Engineer: What surface does the nanobody cover on our target, the iron-containing alcohol dehydrogenase from Desulfosarcina cetonica?

Target sequence: MAFSNASLGLDHALAHSLGGKLDVAHGLIHPVLLPSVMRFNLPSCVEKMANIGEIIIGRRLSGAEATAREGIARLEAFFADFNISTRLRDIVSDCDVLPKICEMALHDTCLVTNPREADVDAMLDICKACW

Starting nanobody: QVQLQESGGGLEQPGGSLRLSCATSGVGFSPNDMGWYRQAPGKQRELVATFFSDGRTNYADFVEGRFTISRDNAKNTVYLQMNGLRPEDTAVYYCHAAFELALFGMRFDYWGQGTQVTVSS

Structure prediction before any mutation:
Amino acid sequence: MAFSNASLGLDHALAHSLGGKLDVAHGLIHPVLLPSVMRFNLPSCVEKMANIGEIIIGRRLSGAEATAREGIARLEAFFADFNISTRLRDIVSDCDVLPKICEMALHDTCLVTNPREADVDAMLDICKACW
Amino acid sequence: QVQLQESGGGLEQPGGSLRLSCATSGVGFSPNDMGWYRQAPGKQRELVATFFSDGRTNYADFVEGRFTISRDNAKNTVYLQMNGLRPEDTAVYYCHAAFELALFGMRFDYWGQGTQVTVSS
Repeated sequence: MAFSNASLGLDHALAHSLGGKLDVAHGLIHPVLLPSVMRFNLPSCVEKMANIGEIIIGRRLSGAEATAREGIARLEAFFADFNISTRLRDIVSDCDVLPKICEMALHDTCLVTNPREADVDAMLDICKACW
Repeated sequence: QVQLQESGGGLEQPGGSLRLSCATSGVGFSPNDMGWYRQAPGKQRELVATFFSDGRTNYADFVEGRFTISRDNAKNTVYLQMNGLRPEDTAVYYCHAAFELALFGMRFDYWGQGTQVTVSS
């Protein structure tokens, strides 16, 4: 893999909980969550995110944060170009299940490897950001 | 928006030839794998041939050396040269392209609309 699962532990924890609760394939969930989780983690791993951004966009910008953020934006453009939905509302019909999903994700073993600590409120904010 | 555009289908006699082509457009990324599948009425879609990103090719057993897949990487276009056509080759032929975001372990598969190949006696 180009980067370890530890960089995206939160993405995996949320995706695992959504897939388990809603019986939805993980491949449909990751494009929705990934940009928002990357933005959430960015302050805790700027240089790693800049390396990832450079791979995505093919160059370094003037700063590590700028490179990382442009990489995330490029990834979103990739999903749009490929007609891949990036809205959580497209896979969750009832937003009232989200607190339970986030509570399940809090106990997912993948979460402990995420570079930034996330509680249920942070997870709900991430869900709101990609709703 | 990614699009796969097939062409080259039509009506042919047994023993005849057709050349299918499929171009990928609407994206700034090249496909990793490209290939052809077919579906006859009442049957499941089945693999015909694949051109892998490393240049290897794979053919279904029923091809029996009659079809050749090739790829023009500069044009992101895959071809299927179909020789020795038989009535059982009658089907809708679908172009397939796979795009990978290896950095994230993601793979996306896209299909064309299909082109009809009909082989009548």

Analyst: The modelled site lies mainly on helices, with some adjoining loops, though the starting design has no reliable placement. Structures and binding changes alike are computed predictions, not measurements. Numbering runs sequentially along each chain, without an antibody scheme. Each mutant is compared with the baseline, the best design so far.

Engineer: What does Leu103Trp do in the binder's CDR3?

Analyst: It is predicted to leave binding about the same. Neither version settles into a dependable pose, so no contacts can be compared. The starting design remains the baseline.

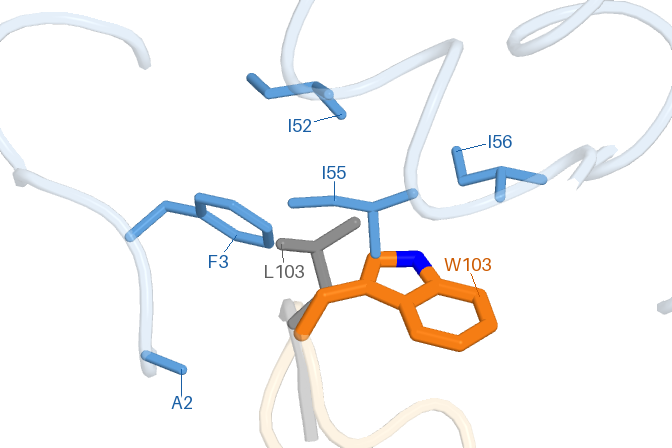
Leu103Trp near target Phe3, Ile52, Ile55 and Ile56, with the old side chain gray, the new one orange and target residues blue. Throughout, dashed lines are the polar contacts of just the one model drawn; the description keeps to bonds found in a majority of the models.

Engineer: And Leu101Arg, in the same loop?

Analyst: That is expected to reduce affinity. It trades a hydrophobic side chain for a charged one, but with both poses uncertain, I can't tie the loss to a contact.

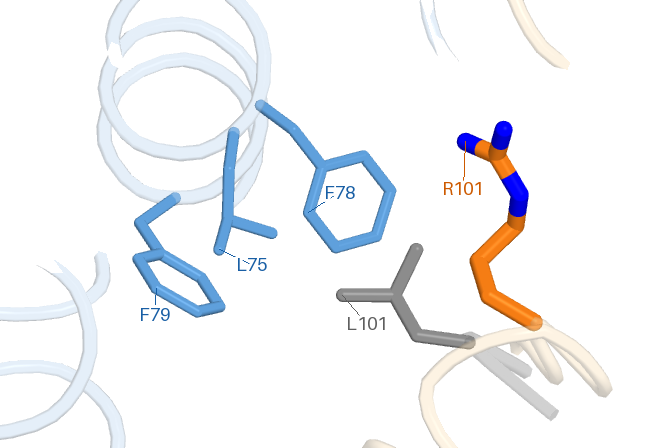
Leu101Arg with target Leu75, Phe78 and Phe79.

Engineer: What about Phe104Leu, also in CDR3?

Analyst: It is predicted to weaken binding. Leucine offers less hydrophobic surface than phenylalanine, which may matter, though again neither structure is reliable enough to say where.

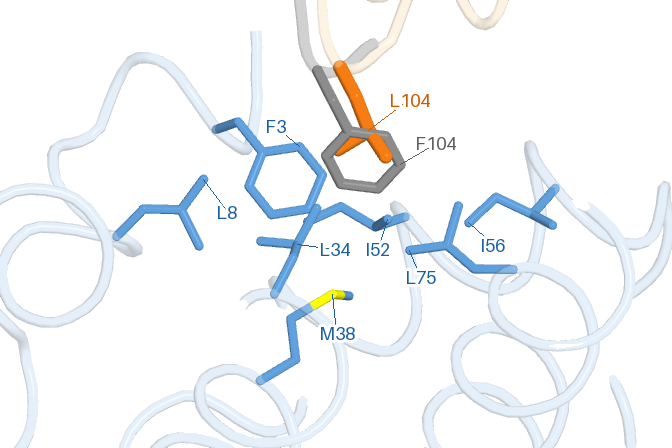
Phe104Leu among target Phe3, Leu8, Leu34, Met38, Ile52, Ile56 and Leu75.

Engineer: How does Phe108Tyr fare, further along CDR3?

Analyst: This substitution is predicted to improve binding, and it becomes the baseline. The nanobody now takes a credible pose, with Tyr108 against the target's Phe78 and Ile84. Tyrosine keeps an aromatic ring suited to those nonpolar neighbours, but the contacts don't reveal why its hydroxyl helps.

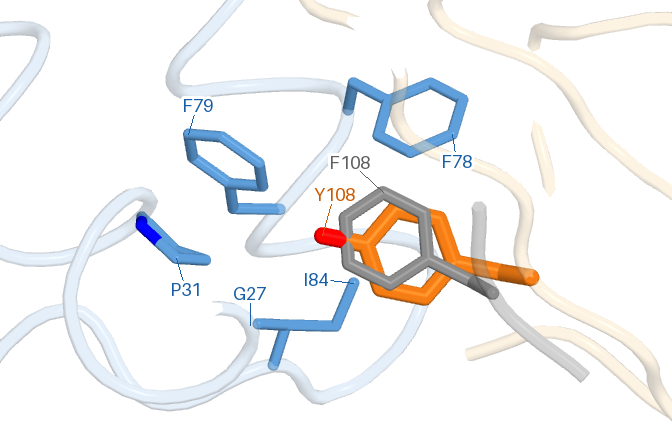
Phe108Tyr beside target Pro31, Phe78, Phe79 and Ile84.

Engineer: What happens with Glu100Leu in CDR3?

Analyst: It is predicted to impair binding. Glu100 has no consistent partner on the target, yet with leucine the pose becomes uncertain. The contacts don't explain this; perhaps the glutamate favors a useful loop shape.

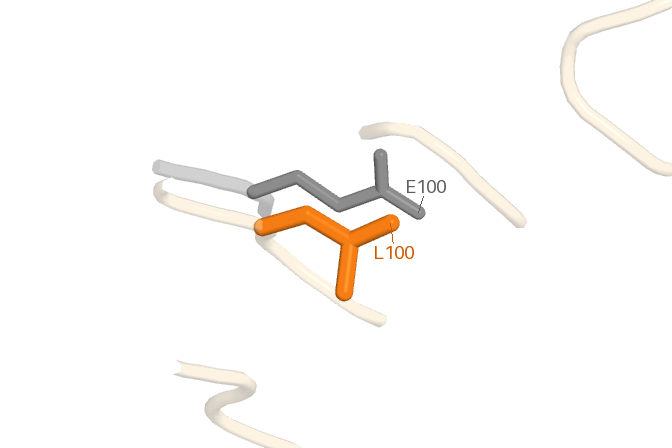
Glu100Leu, with no target residue close enough to be drawn.

Engineer: And Gly28Val, over in CDR1?

Analyst: The mutant is expected to reduce affinity. Gly28 hydrogen-bonds through its backbone to the target's Arg74 and Asp81, whereas the valine version has no trustworthy placement. Glycine may allow a backbone geometry that branched valine resists.

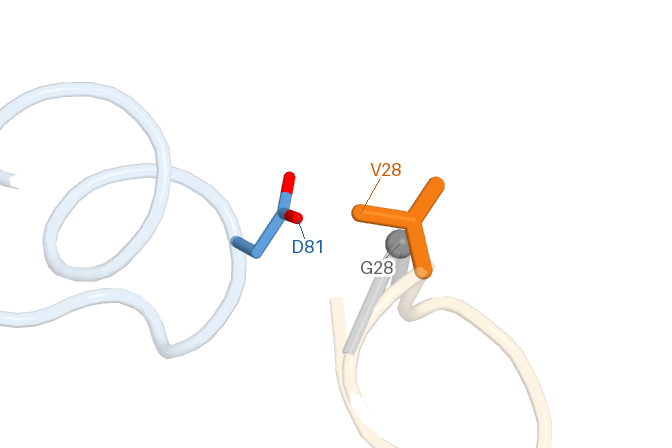
Gly28Val near target Asp81.

Engineer: What does Leu103Pro do?

Analyst: It is predicted to boost binding greatly, and it is carried forward. Leu103 rests against the target's Ile52 and Ile55; proline keeps both and adds Ile56, while binder Phe104 gains contact with Ile52. Binder Gln1 loses its hydrogen bond to target Asn83, and binder Met106 leaves target His30. Proline's nonpolar ring suits isoleucines, and its constrained backbone may hold the loop in a shape that fits them.

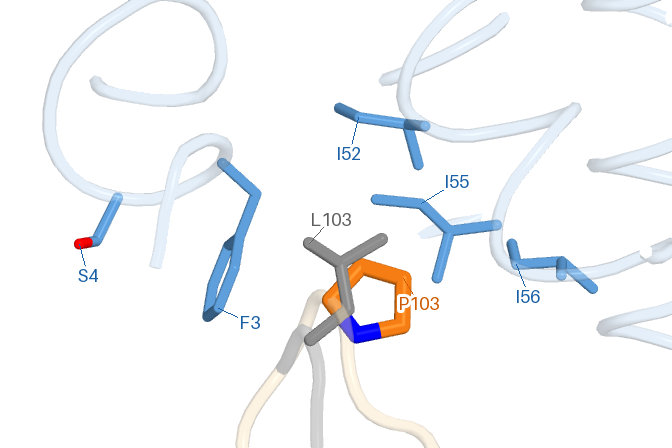
Leu103Pro beside target Ile52, Ile55 and Ile56.

Engineer: And Phe99Trp, earlier in CDR3?

Analyst: That is predicted to strengthen binding, so it joins the baseline. Both side chains lie against the target's Phe78 and Phe82, and the larger indole plausibly covers those rings more fully. The gain comes even though binder Gly28 loses its backbone hydrogen bond to target Arg74.

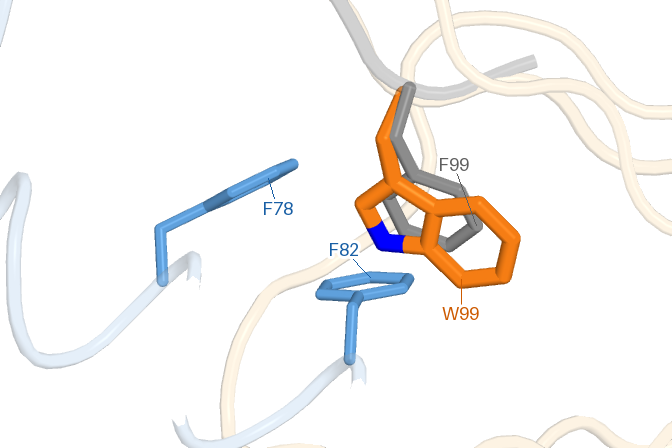
Phe99Trp with target Phe78 and Phe82.

Engineer: What about Tyr110Trp, at the end of CDR3?

Analyst: It is predicted to diminish binding. Either ring meets the target's Phe82. Binder Val2 gains a backbone-to-backbone hydrogen bond with target Asp81, but binder Phe29 loses touch with target Ala77 and Asp81. The extra bulk may shift the neighbouring CDR1 without finding a new partner of its own.

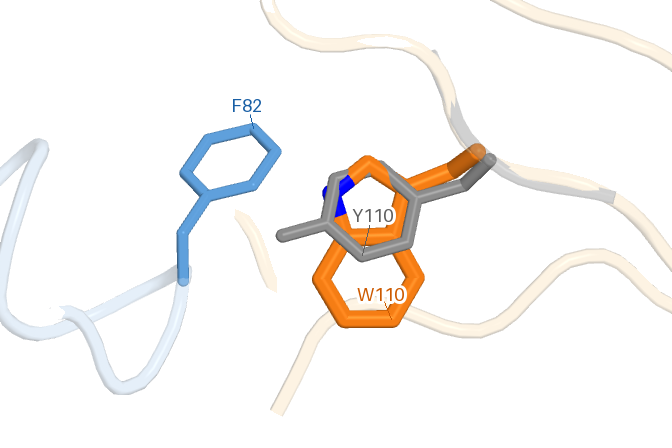
Tyr110Trp beside target Phe82.

Engineer: How does Gly28Val behave on the present baseline?

Analyst: Here too it is expected to reduce affinity. Valine keeps the backbone hydrogen bond to target Asp81, and binder Val2 gains one to the same residue. However, binder Phe29 separates from target Ala77 and Asp81, and binder Pro103 from target Ile56. Both results suggest that glycine helps the surrounding residues seat properly.

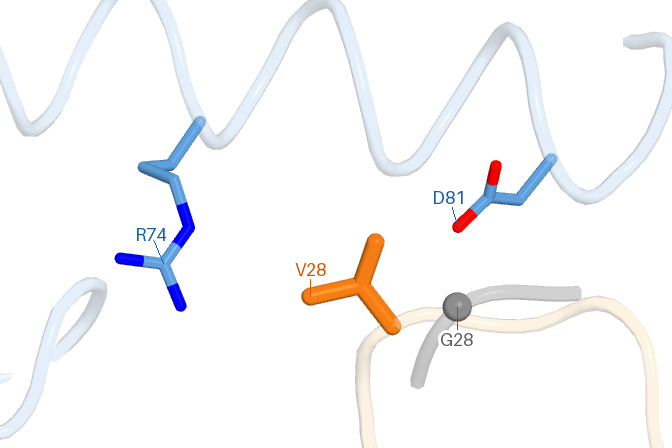
Gly28Val near target Arg74 and Asp81.

Engineer: And its neighbour, Phe29Ile?

Analyst: This mutant is predicted to weaken binding. Phenylalanine spans the target's Arg74, Ala77, Phe78 and Asp81, while isoleucine reaches only Arg74 and Phe78.

Other contacts rearrange. Binder Val27 moves from target Asp81 to Phe78, binder Tyr108 gains target Phe79, and binder Val2 forms the backbone bond with Asp81. Meanwhile binder Leu101 and Pro103 lose target Leu75 and Ile56, respectively. A broad, flat ring seems to suit this helix face better than a short, branched chain.

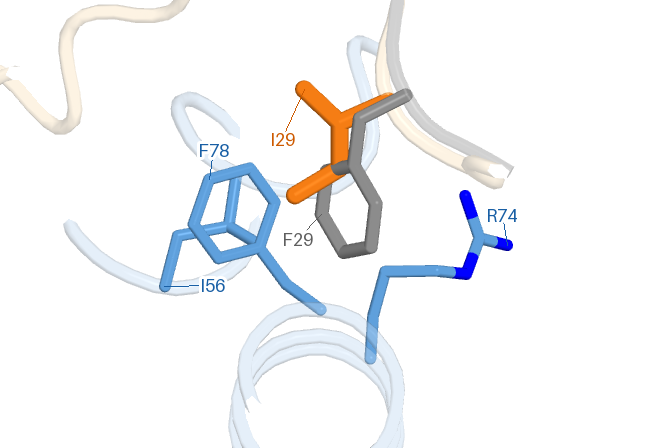
Phe29Ile with target Ile56, Arg74 and Phe78, the old binder laid onto the new pose.

Engineer: What does Pro103Ser do?

Analyst: It is predicted to impair binding severely. Proline nestles against the target's Ile52, Ile55 and Ile56, whereas serine only grazes Phe3 and Ile55. Small, polar and more flexible, serine probably gives up both hydrophobic contact and loop restraint.

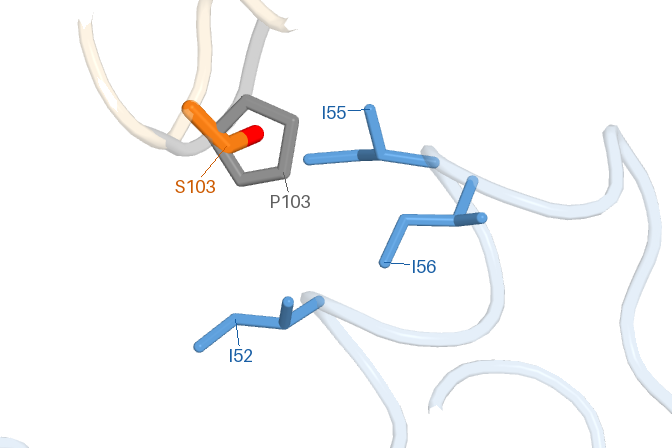
Pro103Ser near target Ile52, Ile55 and Ile56.

Engineer: And Pro103Arg?

Analyst: That is predicted to diminish binding sharply. Proline's fit against the isoleucines gives way to a complex with no dependable pose. A long, charged side chain is probably hard to accommodate on such a nonpolar patch.

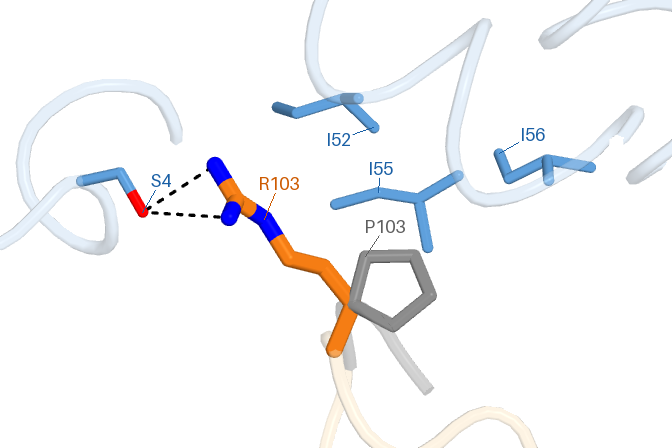
Pro103Arg near target Ser4, Ile52, Ile55 and Ile56.

Engineer: How does Phe104Leu fare on this baseline?

Analyst: As before, it is expected to reduce affinity, and now the contacts suggest why. Phe104 sits among the target's Phe3, Leu8, Leu34, Met38, Ile52, Ile56 and Leu75, while leucine retains only Leu75. Being hydrophobic is apparently not enough; this pocket seems to need the ring's size and reach.

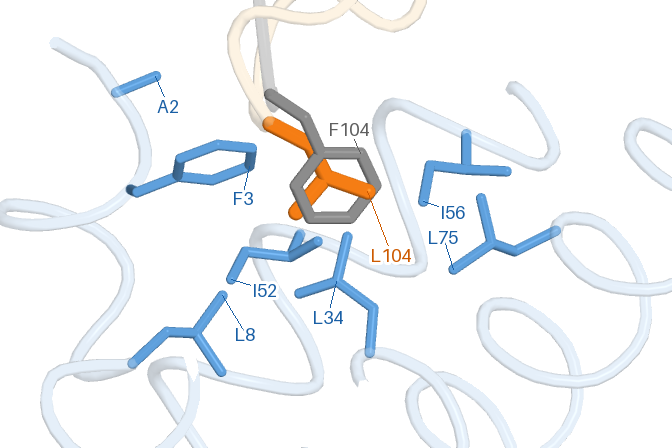
Phe104Leu among target Phe3, Leu8, Leu34, Ile52, Ile56 and Leu75.

Engineer: What about Gly26Tyr in CDR1?

Analyst: It is predicted to weaken binding. Glycine only brushes the target's Asp81, and tyrosine makes fuller contact with it. But binder Val27 loses target Asp81 and Phe82, and binder Gly28 loses its backbone hydrogen bond to Asp81. The new ring appears to displace its neighbours, costing more than it adds.

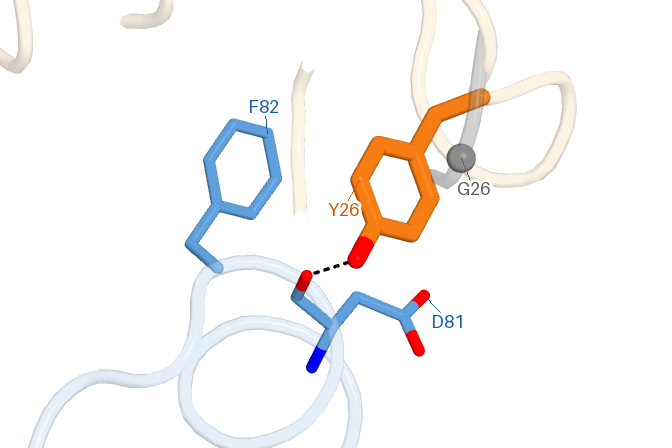
Gly26Tyr near target Asp81 and Phe82, the old binder laid onto the new pose.

Engineer: Which design comes out best overall?

Analyst: The one carrying Phe108Tyr, Leu103Pro and Phe99Trp. Together they are expected to enhance affinity greatly over the start, although the modelled interface is only moderately certain.

Final nanobody: QVQLQESGGGLEQPGGSLRLSCATSGVGFSPNDMGWYRQAPGKQRELVATFFSDGRTNYADFVEGRFTISRDNAKNTVYLQMNGLRPEDTAVYYCHAAWELAPFGMRYDYWGQGTQVTVSS

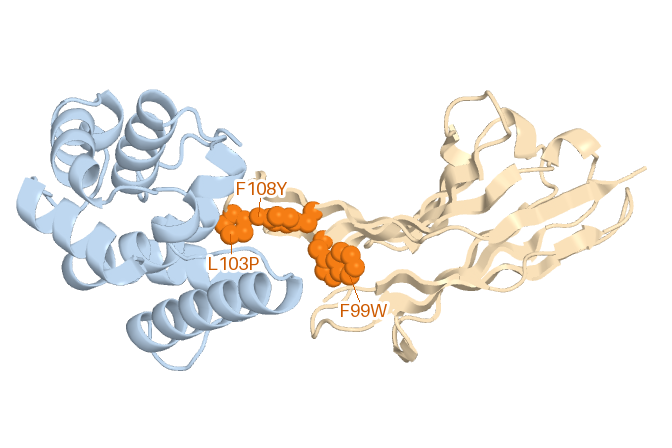
The whole final complex, with the target pale blue, the binder pale orange and the side chains that differ from the start as orange spheres.

Engineer: So what does this target want from a binder?

Analyst: The predictions favor a largely hydrophobic CDR3 with closely matched shapes. Binder position 104 does better with phenylalanine than leucine in the nonpolar pocket, and 103 does best with proline against the target's isoleucines. Around the target's Phe78 and Phe82, they favor tryptophan at binder position 99 and tyrosines at 108 and 110. Binder Leu101 covers target Leu75, Phe78 and Phe79. Binder Met106, Val27 and Val2 also line the interface, but are untested.

In CDR1, the predictions favor phenylalanine at 29 and glycines at 26 and 28, keeping the loop's backbone close to target Asp81. They argue against arginine at binder positions 101 or 103, serine at 103, smaller aliphatic side chains at 29 or 104, and added bulk at 26, 28 or 110. They also favor keeping binder Glu100 over leucine, even though it makes no steady contact with the target.